Interviewer: A phenylalanine on one of the target's helices lies beneath both contacting helices of the binder. What proteins are these?

Designer: The target is a bacterial DNA methyltransferase, and its partner is a 63-residue minibinder. Every structure and every change in binding here is a computer prediction, with no laboratory measurement behind it.

Interviewer: The target sequence is: MNPWHYAVARNGFLYPFAICRIDSAITTKKDEGAELYTGIVVKEVVQQPVEGVTLYQGDCLKIMMEQPDNSVDGIITDPPYSSGGIHQNVKNQTTGQKYTSCNAINSFPDFPGDSRDQRSYAFWLSLWLSEAYRIAKPGAPICVFTDWRQYPVLSDVLQSAGFVWRGAYVWDKKNARPNKGKFRQTAEFVLWGSKGNMPSNDRGVGCLPGMSSCSVNKGGRFHQTGKPVELMKEIISIVEPGGTILDPFMGSGSTGVATVNSGRQFVGIEYTNHYFEVASQRLKKQPV

The starting binder is: MVTVYTIIILFSEIMDFFEKGISEEDREEMIKLFRKLKNSPNQEEAQEAYQKLLRLFKKILFS

Predicted complex (target, then binder):
């Protein structure tokens, strides 16, 4: 914690910061290469691997800005999060390099202080969650995966984006590194909310569970790097039947697979070519 | 909310960051939206200004 930031926390409520000038001479060495350049327009790739599925390859912020108001029935996503364990190599990187899930994040400001990774992360969250709020239909749920480190920041930004924060779903992974003499961190969280009031009917699901236990590795030799499809199937049930689900950070496509299998429509966004191709191939193999 | 408060407090730093590539028109709009966010008499108007400000940041980032 930066001692200057502690100096402003006088009333038992932690004020975030002394005001510091941003010295963001990020740098002439960052003017090189297309991955650092913000002026190059890369044509988005769009695929429809099966009926009811649209996949975008590109920057999620740019693609989300192009989506219509009030166009999706739910948002279910697992965005990248700030590193909890800061190594020397990670500390030498700019905020954009640490949080690279889309090209635009590389030009975000490096805010000063001990919590600069969290402030930059909160700013980045604000940018896409505000688009998520605009895109979501009134009453639509949003479900965002997070861990214990990002939970406080995410809960705050979810609300500041305009969503009604409604709770946290607990996912017990069963597998976690042993922590001698301490608690094993088996839990991850799905923070969820809605755009305004949710419908009074139960959409045919009754009362959904508030947690599940489901291992990340399901056996076999071909491991998926995303969340288990069984978990996603349960979470997707909160969305209007037959509705459209947006995942701005689809990764390997687990949300998309579960969405299609539930008879719902899917819009997925992935920046990297590798995971875009993985998700596309998985979704092509889904029965109609 | 702490994130909205943080953005308001860091207004000068955010302006300095964007000034390097911002048009005068976008600079004026950004200042207008910050003032509206800070001074708005009700939550609905404050939220609207906040959303417009964030969208303006994104448009500048991709310009």
């Amino acid at each position: 914690m930066n001692p200057w930031h502690y100096a402003v926390a006088r009333n038992g409520f932690l004020y975030p910061f002394a005001i510091c000038r941003i010295d963001s001479a990020i740098t002439t060495k960052k003017d090189e290469g297309a991955e650092l350049y913000t002026g190059i327009v890369v044509k988005e790739v769009v695929q429809q691997p099966v009926e009811g599925v649209t996949l975008y390859q590109g920057d999620c912020l740019k693609i989300m800005m192009e989506q219509p108001d009030n166009s999706v029935d739910g948002i279910i996503t697992d965005p990248p999060y700030s590193s909890g364990g800061i190594h020397q190599n990670v500390k030498n990187q700019t905020t954009g390099q640490k949080y690279t899930s889309c090209n635009a994040i590389n030009s975000f400001p490096d805010f000063p202080g001990d919590s600069r990774d969290q402030r930059s992360y909160a700013f980045w969250l604000s940018l896409w969650l505000s688009e998520a709020y605009r895109i979501a239909k009134p009453g639509a749920p949003i479900c965002v995966f997070t861990d214990w480190r990002q939970y406080p920041v995410l809960s705050d930004v979810l609300q500041s984006a305009g969503f009604v924060w409604r709770g946290a779903y607990v996912w017990d992974k069963k597998n976690a590194r042993p922590n001698k003499g301490k608690f094993r961190q088996t839990a991850e969280f799905v923070l969820w909310g809605s755009k305004g009031n949710m419908p009074s009917n139960d959409r045919g699901v009754g009362c959904l569970p508030g947690m599940s236990s489901c291992s990340v590795n399901k056996g076999g030799r071909f491991h998926q790097t995303g969340k288990p499809v069984e978990l996603m199937k349960e979470i997707i049930s909160i969305v209007e039947p037959g509705g459209t689900i947006l995942d701005p950070f689809m990764g390997s496509g687990s949300t998309g697979v579960a969405t299609v299998n539930s008879g719902r429509q899917f819009v997925g966004i992935e920046y990297t070519n590798h995971y875009f191709e993985v998700a596309s191939q998985r979704l092509k193999k889904q029965p109609v | 909310m702490v994130t909205v408060y943080t953005i308001i407090i860091l207004f000068s730093e955010i302006m300095d960051f964007f000034e390097k590539g911002i048009s005068e028109e976008d600079r004026e709009e950004m200042i207008k939206l910050f003032r509206k966010l800070k001074n708005s008499p009700n939550q609905e108007e404050a939220q609207e200004a906040y959303q417009k400000l964030l969208r303006l940041f994104k448009k500048i980032l991709f310009s």

How do they meet?

Designer: That phenylalanine is the target's Phe123. The binder's first helix lies against it and Arg119, while its third runs across the target's Leu127, Glu131 and Met65. Each variant is compared with the incumbent, the best design so far.

Interviewer: Take L61I. The binder's Leu61 only grazes the target's Leu127.

Designer: It scores level with the incumbent and is not kept. The pose shifts, and isoleucine brushes the target's Trp4 and Leu127. With so little contact, the branching of this side chain probably matters little.

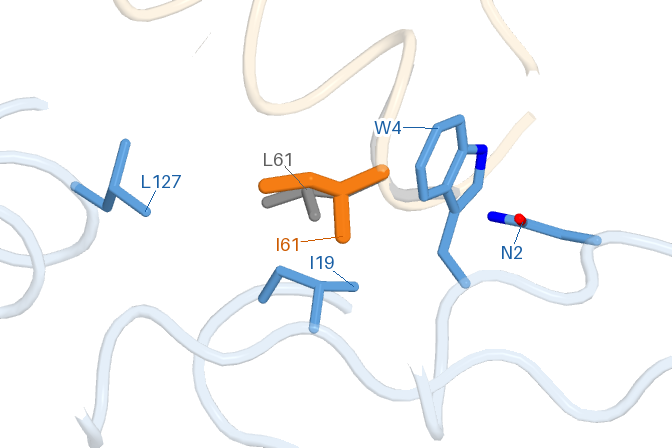
L61I near the target's Trp4 and Leu127, with the old binder laid onto the new pose, the old side chain gray, the new one orange and target residues blue. Dashes in these pictures mark polar contacts in a single prediction; the text counts only contacts that most of the models share.

Interviewer: What about S12K, I14F and L54R? The binder's Ser12 and Ile14 have no steady contact, while Leu54 rests on the target's Ser126 and Leu127.

Designer: That variant comes out far behind in the prediction, with no reliable pose. Arginine may be too long and charged for that spot, but any of the three substitutions could be responsible.

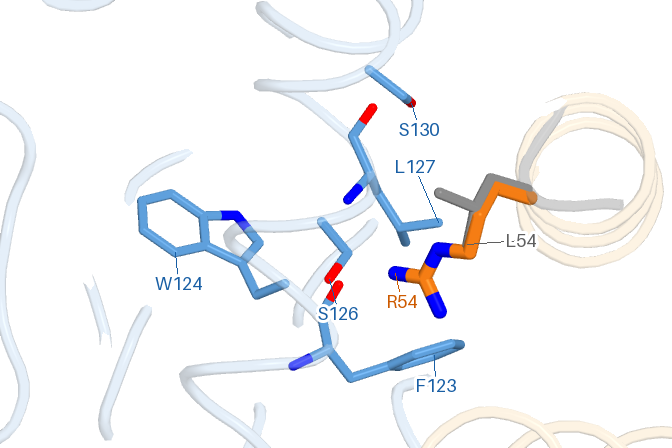
L54R laid onto the earlier pose, beside the target's Phe123, Ser126, Leu127 and Ser130.

Interviewer: And K20M, Q51H and L54N? Lys20 makes no lasting contact, Gln51 hydrogen-bonds to the backbone of the target's Ala161, and Leu54 sits as before.

Designer: This scores far above the incumbent and replaces it. In a shifted pose, His51 keeps the backbone bond, adds one to the target's Ser130 and packs against its Tyr133. Asn54 hydrogen-bonds to the target's Ser126, while Met20 stays out of contact. Compact polar groups plausibly suit these serines, though no single substitution can claim the gain.

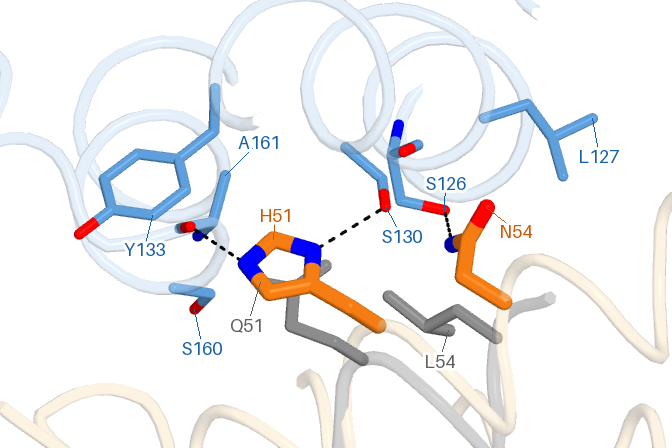
L54N and Q51H with the target's Ser126, Leu127, Ser130, Tyr133 and Ala161.

Interviewer: Next come F57K and F62W. The binder's Phe57 lies on the target's Phe123, and Phe62 on the target's Leu61, Lys62 and Met65.

Designer: The pair falls far behind, and no pose is dependable. Lysine puts a charge against an aromatic face and tryptophan demands more room, so either could be the trouble.

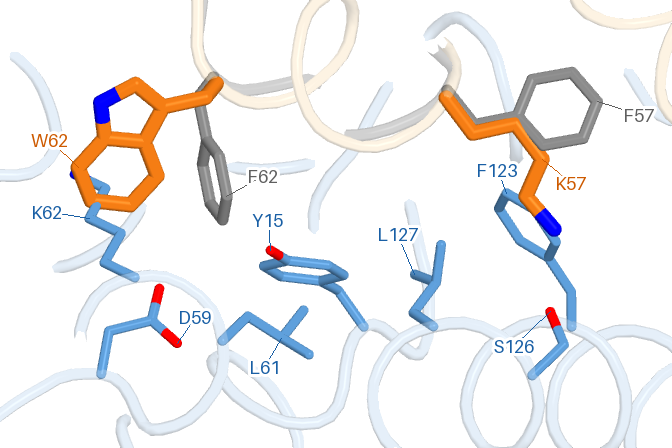
F62W and F57K laid onto the earlier pose, near the target's Leu61, Lys62 and Phe123.

Interviewer: How do E13L, F17A and F62H fare? Glu13 touches the target's Phe111 and forms a salt bridge with Arg119. The binder's Phe17 covers target residues 107 to 109, and Phe62 is as described.

Designer: They score far below the incumbent. The binder moves and Leu13 reaches the target's Phe123, but Ala17 touches nothing steadily and His62 only skims the target's Asp59 and Met65. Losing two large nonpolar side chains together is a likely cost.

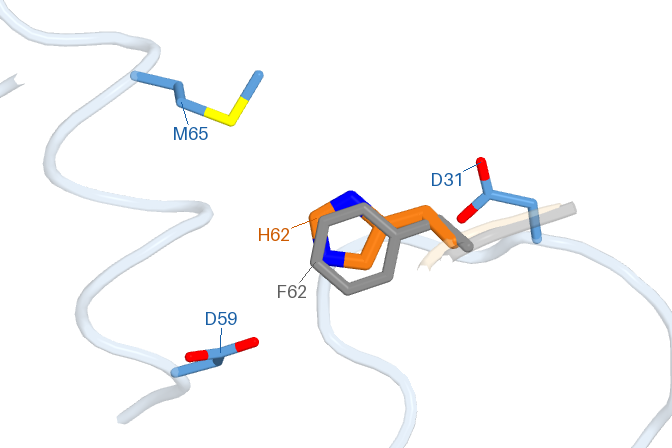
F62H near the target's Asp59 and Met65, with the old binder laid onto the new pose.

Interviewer: Consider K58R. Lys58 lies along the target's Met65, Leu127 and Glu131, bonding to the Leu127 backbone and pairing with the Glu131 charge.

Designer: It comes out behind. Arginine keeps the hydrogen bond and salt bridge but stops packing on Leu127, and the binder's Arg55 loses its own hold on the target's Met65 and Glu131. Fit seems to matter here, since preserving the charge is not enough.

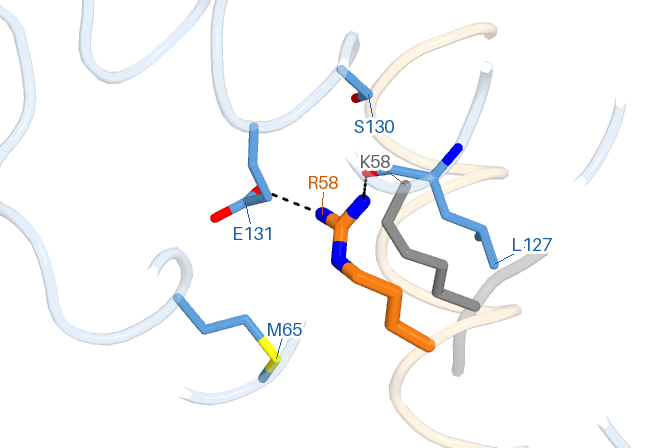
K58R with the target's Met65, Leu127, Ser130 and Glu131.

Interviewer: What does E13A do? It removes the glutamate that meets the target's Phe111 and Arg119.

Designer: It comes out ahead in the prediction and becomes the incumbent. Ala13 settles on the target's Phe123 as the pose shifts, and the binder's N-terminus gains hydrogen bonds to the target's Asp156, Gln159 and Ser160. A small side chain may let the helix sit in a way that is worth more than the salt bridge.

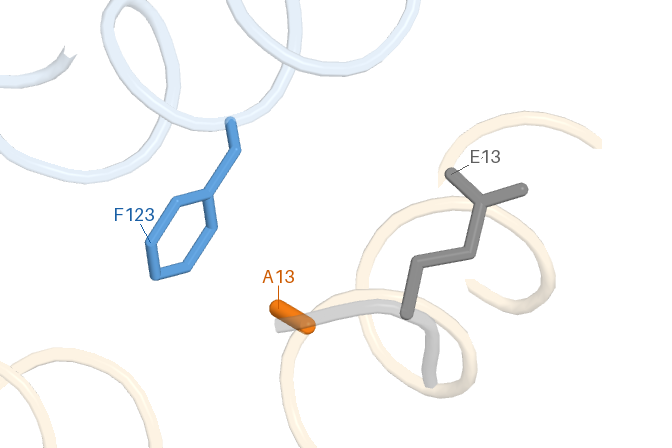
E13A by the target's Phe123, with the old binder laid onto the new pose.

Interviewer: Then N54K with F62D? Asn54 bonds to the target's Ser126 and the Leu127 backbone, and Phe62 rests on the target's Asp59, Leu61, Lys62 and Met65.

Designer: The result is far below the incumbent, without a trustworthy pose. Both arginine and lysine at 54 now appear in variants that lose their pose, suggesting that long cations fit poorly, but neither is tested alone.

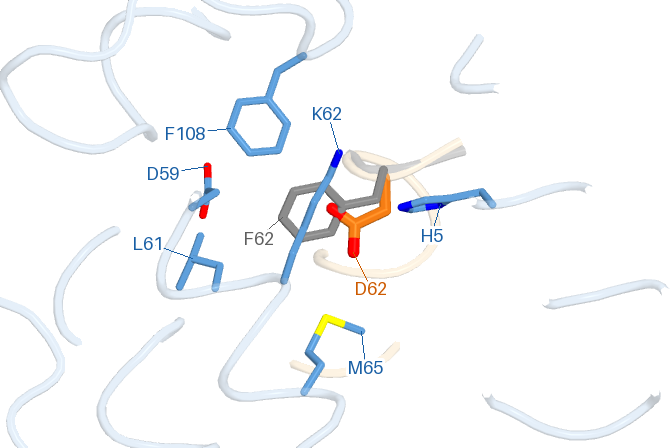
F62D laid onto the earlier pose, among the target's Asp59, Leu61, Lys62 and Met65.

Interviewer: Take F17H, H51V and F62H. The binder's Phe17 now touches the target's Phe123, His51 bonds to the target's Ser130 and Ala161, and Phe62 holds its usual patch.

Designer: The prediction puts this far behind and cannot place the binder with confidence. Valine cannot make histidine's side-chain hydrogen bonds, and two nonpolar rings become more polar. Their shares of the loss cannot be separated.

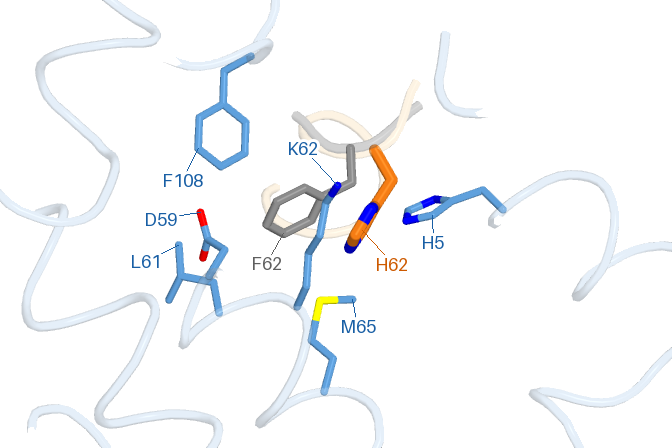
F62H laid onto the earlier pose, beside the target's Asp59, Leu61, Lys62 and Met65.

Interviewer: What of S12E and Y50F? Ser12 brushes the target's Arg119, while Tyr50 hydrogen-bonds to the target's Ser126 and packs on Ser160 and Ala161.

Designer: They score about even with the incumbent, which stays. Glu12 forms a salt bridge with Arg119, and Phe50 spreads onto the target's Ser126 and Ser130, while the binder's His51 loses its bond to Ser130. Gains and losses may cancel, or all be small.

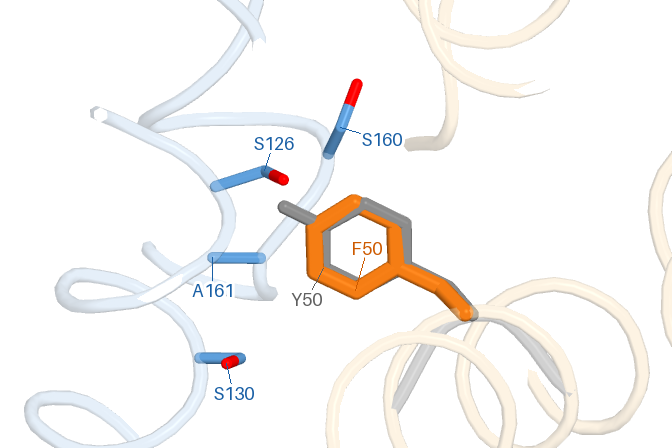
Y50F with the target's Ser126, Ser130, Ser160 and Ala161, the old binder laid onto the new pose.

Interviewer: And Y50F with K58L? Tyr50 still bonds to the target's Ser126, and Lys58 to the target's Leu127 backbone and Glu131.

Designer: This pair scores above the incumbent, and both substitutions carry forward. Phe50 packs as it did in the previous variant. Leu58 gives up the polar bonds but nestles against the target's Leu61, Met65, Leu127 and Glu131, and the binder's Arg55 gains contacts with Met65 and Glu131. Leucine in a largely greasy pocket is the likelier cause, though it is not isolated.

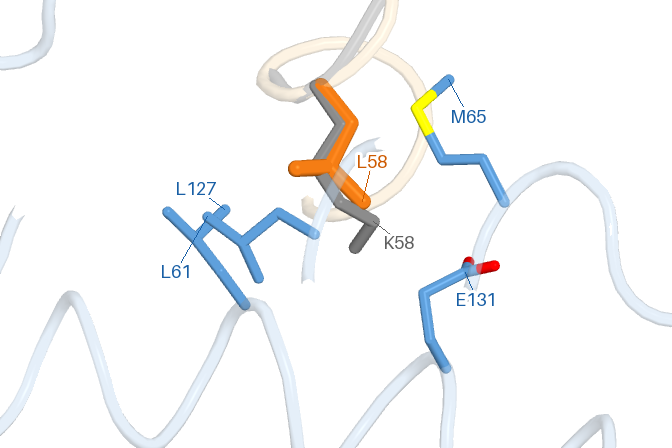
K58L among the target's Leu61, Met65, Leu127 and Glu131, with the old binder laid onto the new pose.

Interviewer: Suppose that leucine, in its pocket on the target, becomes aspartate: L58D.

Designer: The design comes out far behind. Asp58 packs only on the target's Met65 and sits near the like charge of Glu131, while the binder's Arg55 loses packing on both. Repulsion and an underfilled pocket probably act together.

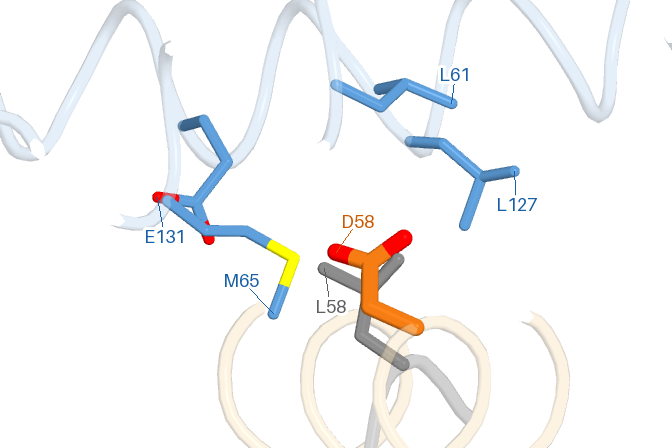
L58D with the target's Leu61, Met65, Leu127 and Glu131.

Interviewer: What about A13F and L58F? Ala13 touches the target's Phe13 and Phe123, and Leu58 fills the same pocket.

Designer: Together they score far below the incumbent. The pose moves, and the new ring at 13 meets the target's Arg119, Ser120 and Phe123, which the binder's Ile9 and Leu10 no longer reach. Phe58 leaves the target's Leu127 and Glu131 for Lys62. One or both rings may be too bulky.

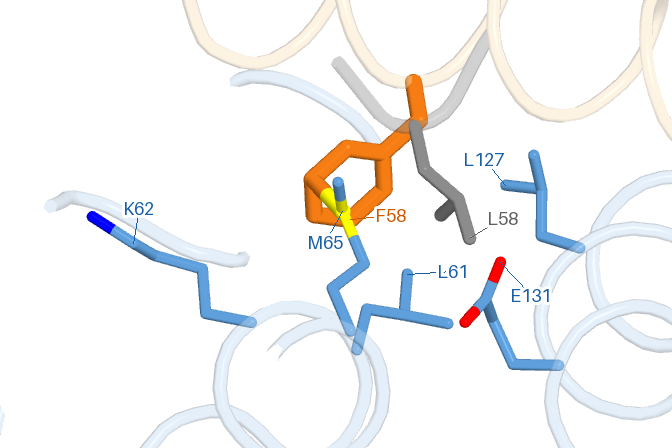
L58F with the target's Leu61, Lys62, Met65, Leu127 and Glu131.

Interviewer: How about F57M? Phe57 now packs on the target's Phe123 and Leu127.

Designer: It comes out roughly level, so Phe57 stays. Methionine keeps only the Phe123 contact in a shifted pose, which suggests that a nonpolar side chain can serve here without being aromatic.

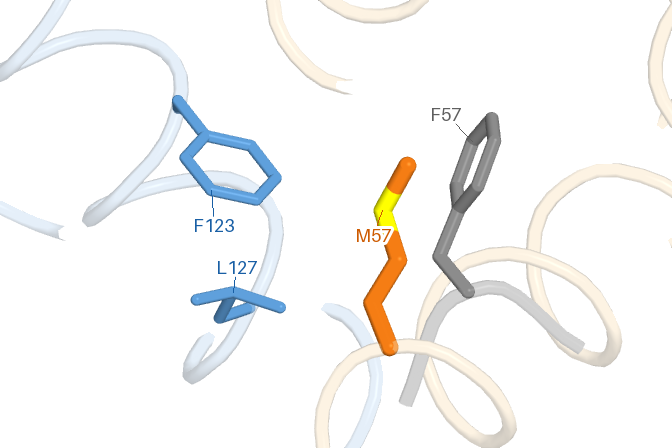
F57M beside the target's Phe123 and Leu127.

Interviewer: And L10M, M20E and F62D? Leu10 lies on the target's Phe123, Met20 has no steady partner, and Phe62 spans the target's Ile19, Asp59, Leu61, Lys62 and Met65.

Designer: This variant scores below the incumbent. Met10 only grazes the target's Phe123 and Ser126, Glu20 reaches the target's Trp4, and Asp62 contacts just the target's Lys62, through a salt bridge. The new ion pair apparently cannot repay the lost packing, though the substitutions are not separated.

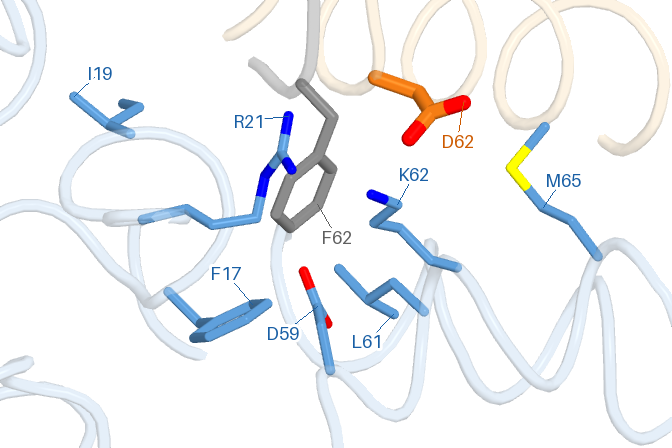
F62D with the target's Ile19, Asp59, Leu61, Lys62 and Met65.

Interviewer: Which design is best overall?

Designer: The one carrying E13A, K20M, Y50F, Q51H, L54N and K58L. It scores far above the start, with a confidently predicted interface. Its sequence is: MVTVYTIIILFSAIMDFFEMGISEEDREEMIKLFRKLKNSPNQEEAQEAFHKLNRLFLKILFS

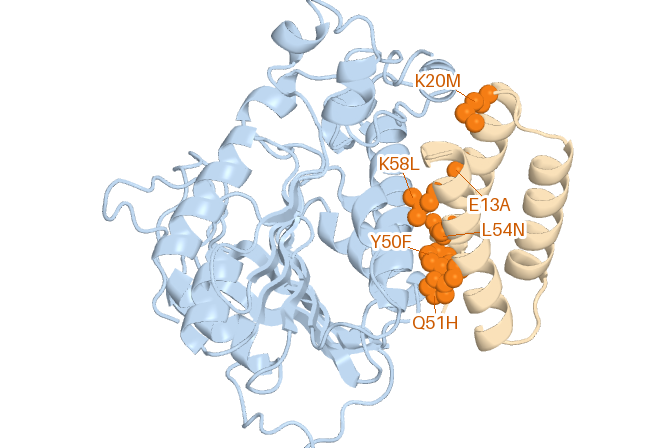
The final complex, with the target pale blue, the binder pale orange and side chains that differ from the start as orange spheres.

Interviewer: So what does this target want from a binder?

Designer: The predictions favor nonpolar cover for the target's Phe123, supplied by the binder's Ile9, Leu10, Phe17 and Phe57, with a small alanine at 13. Methionine also serves at 57. Against the target's Ser126 and Ser130 they favor compact hydrogen-bonding side chains, His51 and Asn54, which arrive together. At 58 they prefer leucine, reaching the target's Leu61, Met65 and Leu127, while the binder's Arg55 pairs with the target's Glu131. Phenylalanine appears to suit 62, since every variant replacing it falls behind, although always with other substitutions.

The clearest things to avoid are aspartate and arginine at 58. More tentatively, avoid large rings at 13 and 58, long cations at 54, and lysine at 57. On this surface, close packing generally does more for predicted binding than another salt bridge.